# Design review: a nanobody against an Undibacterium discoidin domain-containing protein

The starting design was a nanobody (VHH) modelled against a patch of strands and loops on a discoidin domain-containing protein from Undibacterium.

Target sequence: MVSGVLPRTVAKVIAYDSQTVSDGAANVLNDNPMNAWTSADSAFPHYLTVDLGGVRQVNGLSYLPKQEARSNIYEGNIANYQVLVSLDAINWSLMGQGSWAKTISMSSVNFSTVNARYVKLLALSEVNGGRVVSAAEVRVLGS

Starting design: QVQLQESGGGLVQPGGSLRLSCAASGTNSLKLVMGWYRQAPGKERELVASIFPNGSTSYAESVEGRFTISRDNVKNTLYLQMNSLKPEDTAMYYCRDFITDSWGQGTQVTVSS

Backbone model:
């Protein structure tokens, strides 16, 4: 089922494992595909948690890899991932998982609709076996 | 809510071994992404090892080959086997559940001659 992007102006990143000075985690929500979140070069998982600003009907997540032109355009792309949701940021439900292919295009996961306020994206690997992940946009989907 | 309790720390000579335990309660560890962090005096906490639901692991370069993270899902317990310990491994060690961002209270490891 194709879902709409939930409101982003009231959403914010409330947690992340790491970021670089130039590529902060908040960039995943600013609708500017030319900037990105970039994690530190460290052990997995790399992750971020989004507060949607209220309880929403959530049914998916879309991930846009870093778009900046560079010699390895797939560097930092998330491969293995998990998506979790919560009403209270304490009790979490695993709603989606898998592995995203090498691409510069948006990748998505969809799942059964659930009421949630918080969404956590866990990156468990990078497409080339690297230790750094990046994201230009993370969009929470729902109705 | 996940509750985490570490144990197994202590004083050990360089080259020695310790096994840390973290008892987890309040959730099914088969779904957890969990890890061990450490914090030496005056330093930030650093992630040293993680284990994922499928059993795969990730290690910091400083401990790879010497430390092994594992999990017993029957006992709901996370372990860190630390071999070939060095003075640089002296730190407070914490377990963490990445899902709920829960931390244990820590267990001290001291490596000195």
């Amino acid at each position: 089922m194709v879902s709409g992007v939930l409101p982003r102006t009231v959403a914010k990143v409330i947690a992340y494992d790491s970021q670089t000075v130039s590529d902060g985690a908040a960039n995943v929500l600013n609708d500017n595909p030319m900037n990105a979140w970039t994690s530190a070069d460290s052990a997995f998982p790399h992750y971020l948690t989004v507060d949607l600003g209220g309880v929403r009907q959530v049914n998916g997540l879309s991930y846009l890899p870093k778009q900046e032109a560079r010699s390895n355009i797939y560097e930092g792309n998330i491969a293995n991932y998990q998506v979790l949701v919560s009403l209270d940021a304490i009790n979490w439900s695993l709603m989606g998982q898998g592995s995203w292919a090498k691409t510069i295009s948006m990748s998505s996961v969809n799942f059964s609709t659930v009421n949630a306020r918080y969404v956590k994206l866990l990156a468990l690997s990078e497409v080339n076996g690297g230790r750094v992940v990046s994201a230009a946009e993370v969009r929470v989907l729902g109705s | 809510q996940v509750q985490l309790q570490e144990s197994g720390g202590g004083l050990v000579q360089p080259g020695g071994s310790l096994r840390l335990s973290c008892a987890a309660s309040g959730t099914n560890s088969l779904k957890l992404v969990m890890g061990w962090y450490r914090q030496a005096p005056g330093k930030e906490r650093e992630l040293v090892a993680s284990i994922f639901p499928n059993g795969s692991t990730s290690y910091a370069e400083s401990v790879e080959g010497r430390f092994t993270i594992s999990r017993d899902n029957v006992k709901n317990t996370l372990y860190l086997q630390m071999n070939s310990l060095k003075p640089e491994d002296t730190a407070m060690y914490y377990c963490r559940d990445f899902i709920t961002d829960s931390w244990g209270q820590g267990t001290q490891v001291t490596v000195s001659s």

All structures and binding outcomes here were computed predictions, not measurements. Residues are numbered sequentially along each chain, without an antibody numbering scheme.

The binder's CDR2 lay along a target loop: Ser50 and Ser58 hydrogen-bonded to the backbone of target Phe44, and binder Phe52 rested against target Phe44, Pro45 and Leu124. From CDR1, Val33 also met target Pro45. In CDR3, Arg96 and Phe98 engaged target Tyr47, Ile99 sat against target Leu84 and Trp92, and Asp101 formed a salt bridge with target Lys120.

## Lys31 to Leu

Binding after changing Lys31 to Leu was predicted to be stronger. This CDR1 position made no steady contact with the target as either a charged lysine or a hydrophobic leucine, so the contacts did not explain the gain. The mutant became the best design so far, and Leu31 was carried forward.

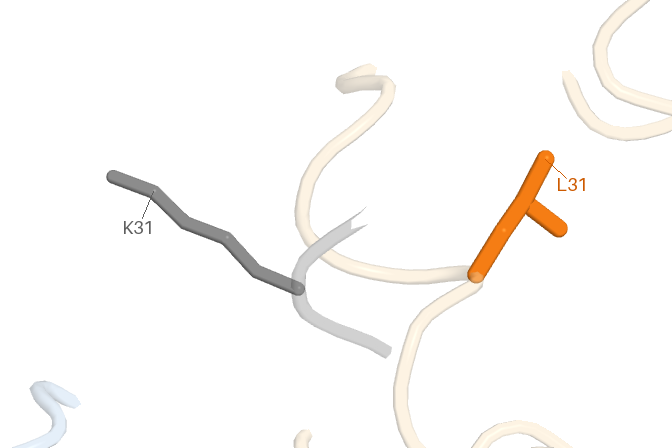
Lys31 to Leu, with the old binder laid onto the new pose, the old side chain gray and the new one orange; target residues, blue in close-ups, are too distant to be drawn. The close-ups each come from a single predicted structure, whose polar contacts are dashed; the text goes by what most predictions agree on, which may be fewer bonds.

## Phe98 to Met

The way I see it, Phe98 to Met was a large loss for predicted binding. The CDR3 ring had packed against target Pro45 and Tyr47, and the mutant could not be placed confidently on the target. Methionine is hydrophobic but flexible, and probably could not replace a flat face lying against those rings. Phe98 stayed.

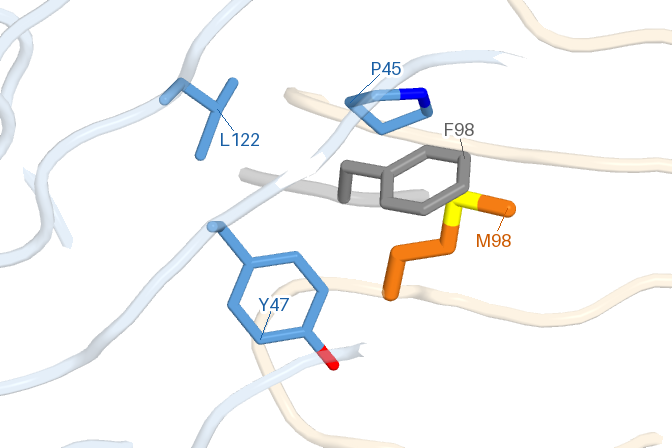
Binder Phe98 to Met, with target Pro45, Tyr47 and Leu122.

## Val33 to Ser

Val33 to Ser was tried, and modelled binding dropped sharply. Valine had given CDR1 a nonpolar contact with target Pro45, whereas serine yielded no reliable complex. A hydroxyl may be costly here, giving up water without finding a hydrogen-bond partner on the nonpolar surface. The change was dropped.

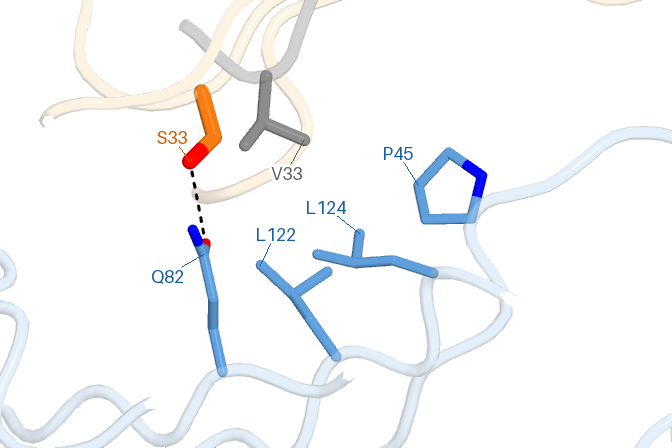
Binder Val33 to Ser, with target Pro45, Gln82, Leu122 and Leu124.

## Phe52 to Tyr

The Phe52 to Tyr change was predicted to hurt binding badly. This CDR2 ring had nestled among target Phe44, Pro45 and Leu124, and with tyrosine the binder's placement became uncertain. Tyrosine adds only a hydroxyl, which suggested that this hydrophobic patch had little tolerance for extra length or polarity. Phe52 was retained.

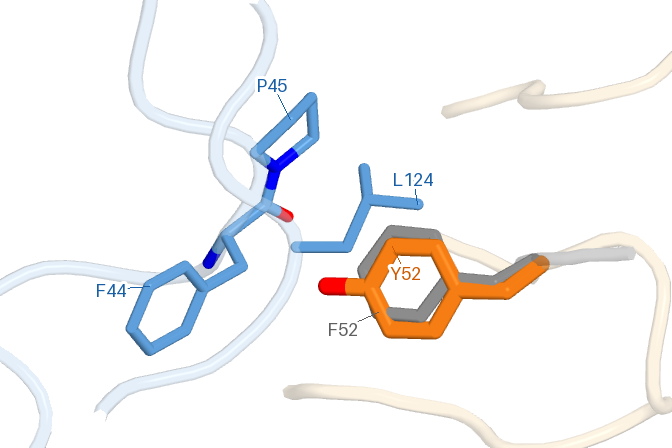
Binder Phe52 to Tyr, laid onto the earlier design's pose, with target Phe44, Pro45 and Leu124.

## Phe98 to His

Binding after changing Phe98 to His was computed to be much weaker. Where phenylalanine had lain against target Pro45 and Tyr47, histidine gave no dependable arrangement to inspect. Its ring is flat but smaller and more polar, so flatness alone was apparently not enough. The best design so far was unchanged.

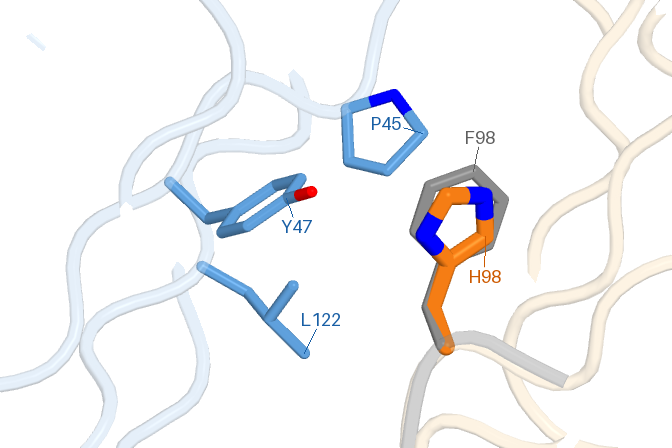
Binder Phe98 to His, laid onto the earlier design's pose, with target Pro45, Tyr47 and Leu122.

## Pro53 to Phe and Phe98 to Leu

As I read it, Pro53 to Phe together with Phe98 to Leu was a heavy predicted loss. In CDR2, Pro53 had only grazed target Gln82 and Leu124, while binder Phe98 had covered target Pro45 and Tyr47. The mutant found no convincing fit and was set aside. Losing the ring at 98 could have accounted for this, as could adding bulk at 53, but neither change was tested alone.

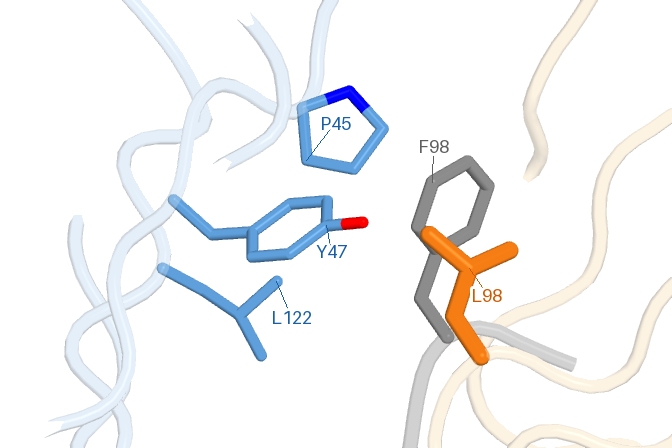
Binder Phe98 to Leu, with target Pro45, Tyr47 and Leu122.

## Asp101 to Phe

Asp101 to Phe was tried, and binding fell steeply in the prediction. Aspartate had paired with the positive charge of target Lys120, and the mutant had no trustworthy bound structure. Phenylalanine cannot form that salt bridge, and its bulk may have added to the cost. It was not kept.

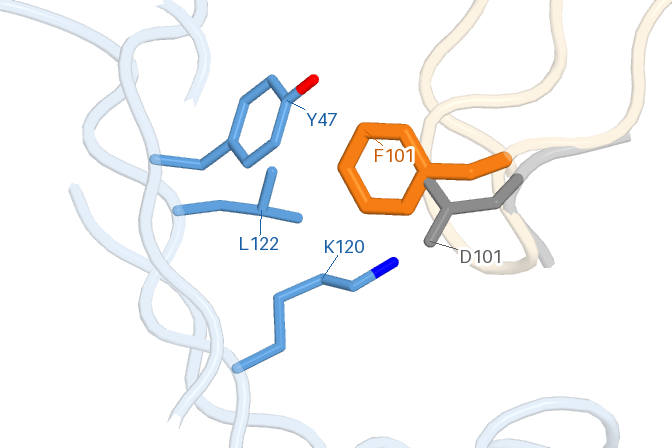
Binder Asp101 to Phe, laid onto the earlier design's pose, with target Tyr47, Lys120 and Leu122.

## Phe52 to Val and Phe98 to Tyr

The Phe52 to Val and Phe98 to Tyr changes together hurt predicted binding severely. Both original rings had touched target Pro45, one from CDR2 and one from CDR3, and the mutant's position on the target was unresolved. Valine offers less packing surface and tyrosine adds a polar group, so either could have been responsible. Neither was carried forward.

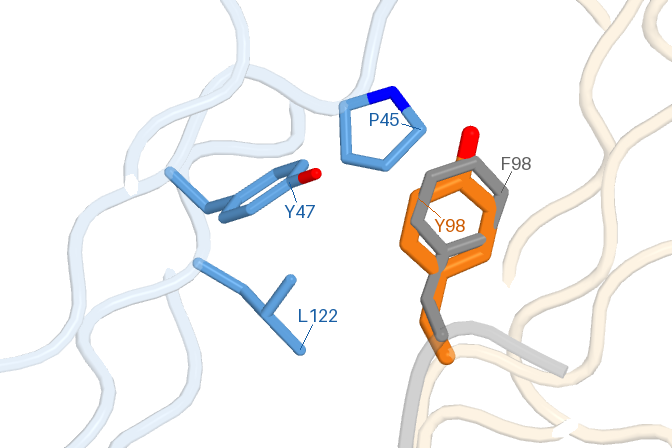
Binder Phe98 to Tyr, laid onto the earlier design's pose, with target Pro45, Tyr47 and Leu122.

## Ser50 to Glu

Binding after changing Ser50 to Glu was predicted to be far weaker. The small CDR2 serine had hydrogen-bonded to the backbone of target Phe44, and no credible complex emerged with glutamate. Such a bond requires a close approach, which probably left no room for a longer, charged side chain. Ser50 stayed.

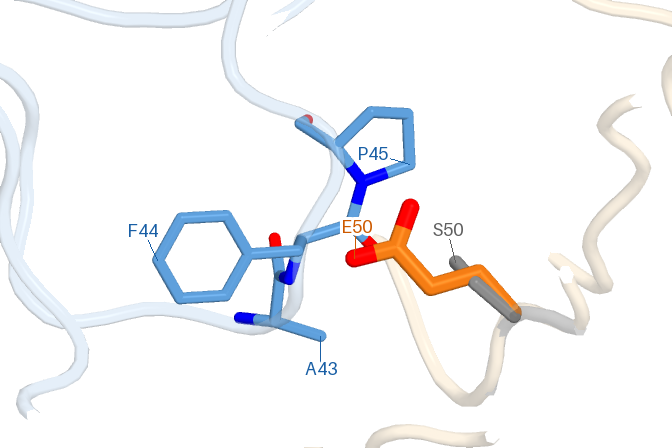
Binder Ser50 to Glu, laid onto the earlier design's pose, with target Ala43, Phe44 and Pro45.

## Asp101 to Asn

To my eye, Asp101 to Asn was a loss for modelled binding. The salt bridge to target Lys120 disappeared, and asparagine made no lasting contact in its place. Because asparagine is about the size of aspartate but neutral, the result pointed to the charge as the useful feature. That similar size might also explain why it cost less than phenylalanine. The change was discarded.

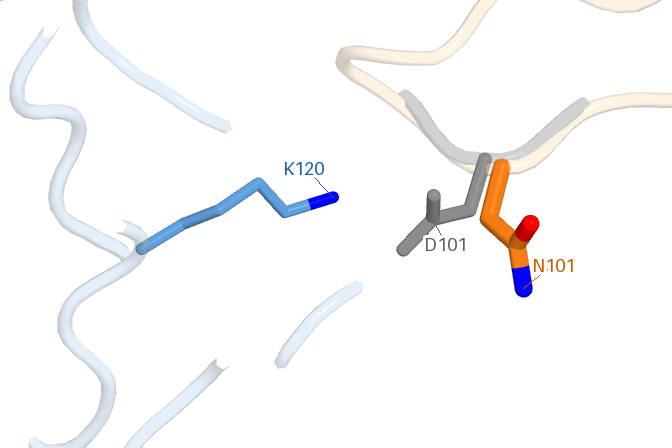
Binder Asp101 to Asn, with target Lys120.

## Pro53 to Ser and Asp101 to Glu

Pro53 to Ser and Asp101 to Glu were tried together, and predicted binding rose. Binder Glu101 kept the salt bridge to target Lys120 and added a hydrogen bond to target Thr49, plausibly because it carries the same charge on a longer arm. Binder Ser53 brushed target Gln82, where proline had brushed both Gln82 and Leu124.

Elsewhere, binder Leu32 gained packing against target Leu94, while binder Phe52 lost its contact with target Pro45 and binder Phe98 lost its backbone hydrogen bond to target Lys120. The gain could not be assigned to either change alone. Both were carried forward in the best design so far, alongside Leu31.

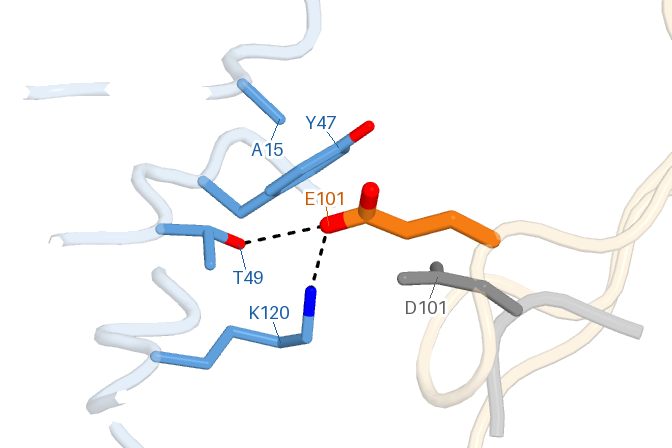
Binder Asp101 to Glu, with target Ala15, Tyr47, Thr49 and Lys120.

## Phe52 to Asp

The Phe52 to Asp change hurt computed binding greatly. In the best design so far, the ring packed against target Phe44 and Leu124, whereas aspartate only skimmed Leu124. A short, charged side chain seemed a poor match for this hydrophobic surface, and Phe52 remained.

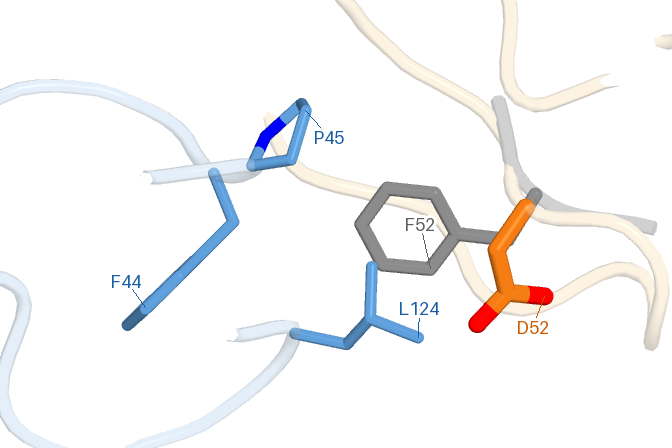
Binder Phe52 to Asp, with target Phe44, Pro45 and Leu124.

## Val33 to Phe

Binding after changing Val33 to Phe was modelled as much weaker. Valine by now sat against target Pro45 and Leu122, and with phenylalanine the binder had no well-defined placement. The ring is nonpolar like those neighbours, so its size was the likelier problem. The mutant was not kept.

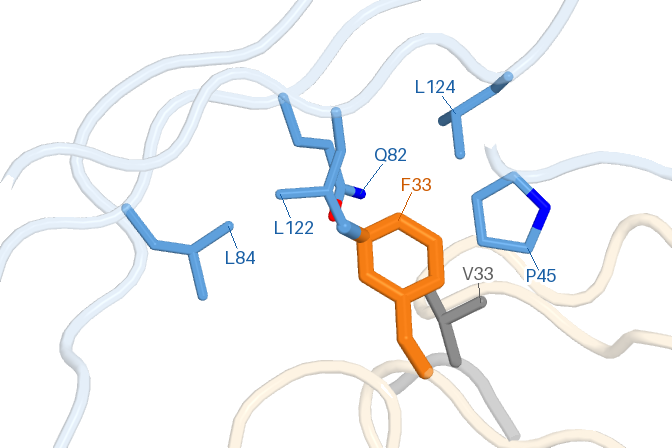
Binder Val33 to Phe, with target Pro45, Gln82, Leu84, Leu122 and Leu124.

## Phe98 to Tyr

The way I see it, Phe98 to Tyr on its own was a major predicted loss. Packing against target Pro45 and Tyr47 gave way to a complex too uncertain to interpret. Even an added hydroxyl was poorly tolerated, which, with the other replacements, suggested a site fitted to phenylalanine's shape and nonpolar character. Phe98 stayed again.

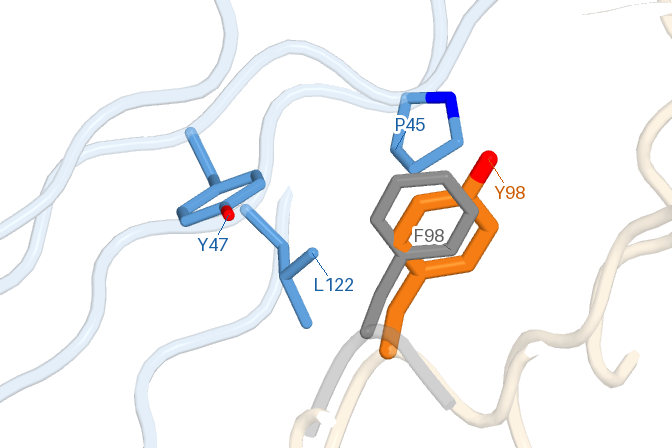
Binder Phe98 to Tyr, with target Pro45, Tyr47 and Leu122.

## Val33 to Ala

Val33 to Ala was tried, and modelled binding rose sharply. Local contact actually shrank: valine had packed against target Pro45 and Leu122, while alanine scarcely reached Leu122. The new contacts lay elsewhere in CDR1. Binder Thr27 packed against target Ile90 and hydrogen-bonded to its backbone, and the backbone of binder Asn28 bonded to target Asn91, although binder Leu32 lost its contact with target Leu94.

A smaller side chain may have let CDR1 settle against that target loop. Serine is also small but had fared badly in an earlier background, so the position appeared to favor a residue both small and nonpolar. Ala33 joined the best design so far.

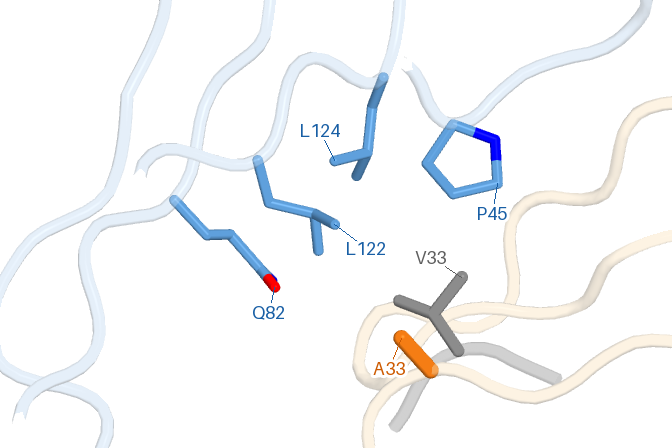
Binder Val33 to Ala, with target Pro45, Gln82, Leu122 and Leu124.

## Glu101 to Lys

The Glu101 to Lys change was predicted to hurt binding severely. In the best design so far, glutamate lay against target Ala15 and Tyr47, hydrogen-bonded to that tyrosine and formed the salt bridge with target Lys120. The lysine mutant could not be positioned reliably, probably because an attractive charge pair had become a repulsive one. Glu101 was retained.

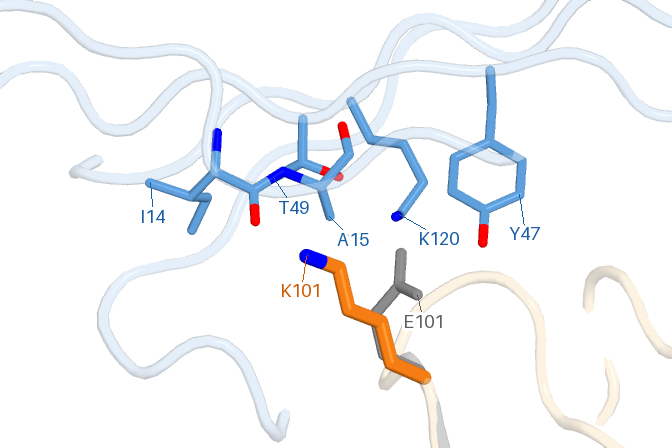
Binder Glu101 to Lys, laid onto the earlier design's pose, with target Ile14, Ala15, Tyr47, Thr49 and Lys120.

## The final design

The best design overall combined Lys31 to Leu, Val33 to Ala, Pro53 to Ser and Asp101 to Glu.

Final design: QVQLQESGGGLVQPGGSLRLSCAASGTNSLLLAMGWYRQAPGKERELVASIFSNGSTSYAESVEGRFTISRDNVKNTLYLQMNSLKPEDTAMYYCRDFITESWGQGTQVTVSS

Its predicted binding was far stronger than that of the start, and its interface was modelled with confidence. Binder Thr27, Asn28 and Ser29 lined the target loop from Ile90 to Trp92, and binder Ser53 hydrogen-bonded to target Gln82. Binder Phe52 again touched target Pro45, and the backbone bond from binder Phe98 to target Lys120 was back.

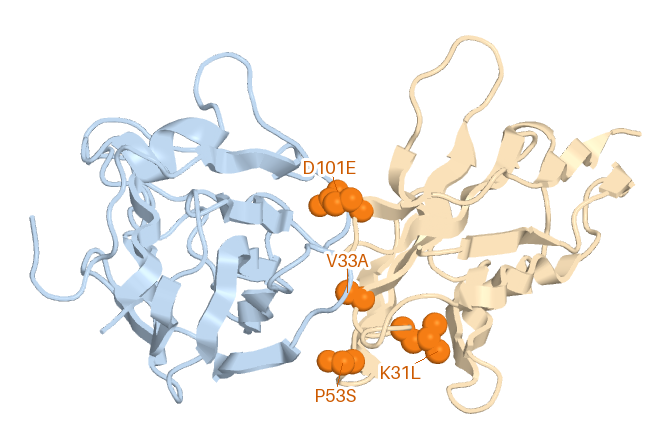
The whole final complex, with the target pale blue, the binder pale orange and the side chains that differ from the start as orange spheres.

## What this target wants from a binder

The predictions favored phenylalanine at binder positions 52 and 98, covering the nonpolar surface of target Phe44, Pro45, Tyr47 and Leu124. They favored a small hydrogen-bonding serine at binder position 50 and a negative charge at 101, facing target Lys120. Glutamate was the acid in the best design, though it arrived together with binder Ser53. At binder position 33 they favored alanine, which came with new CDR1 contacts around target Ile90 and Asn91. Binder Leu31 helped without an evident contact, while binder Leu47, Ser58, Tyr59, Arg96 and Ile99 touched the target but were never varied.

The predictions argued against replacing either phenylalanine, even with tyrosine, against a polar or bulky residue at binder position 33, against a long, charged one at 50, and against removing or reversing the charge at 101.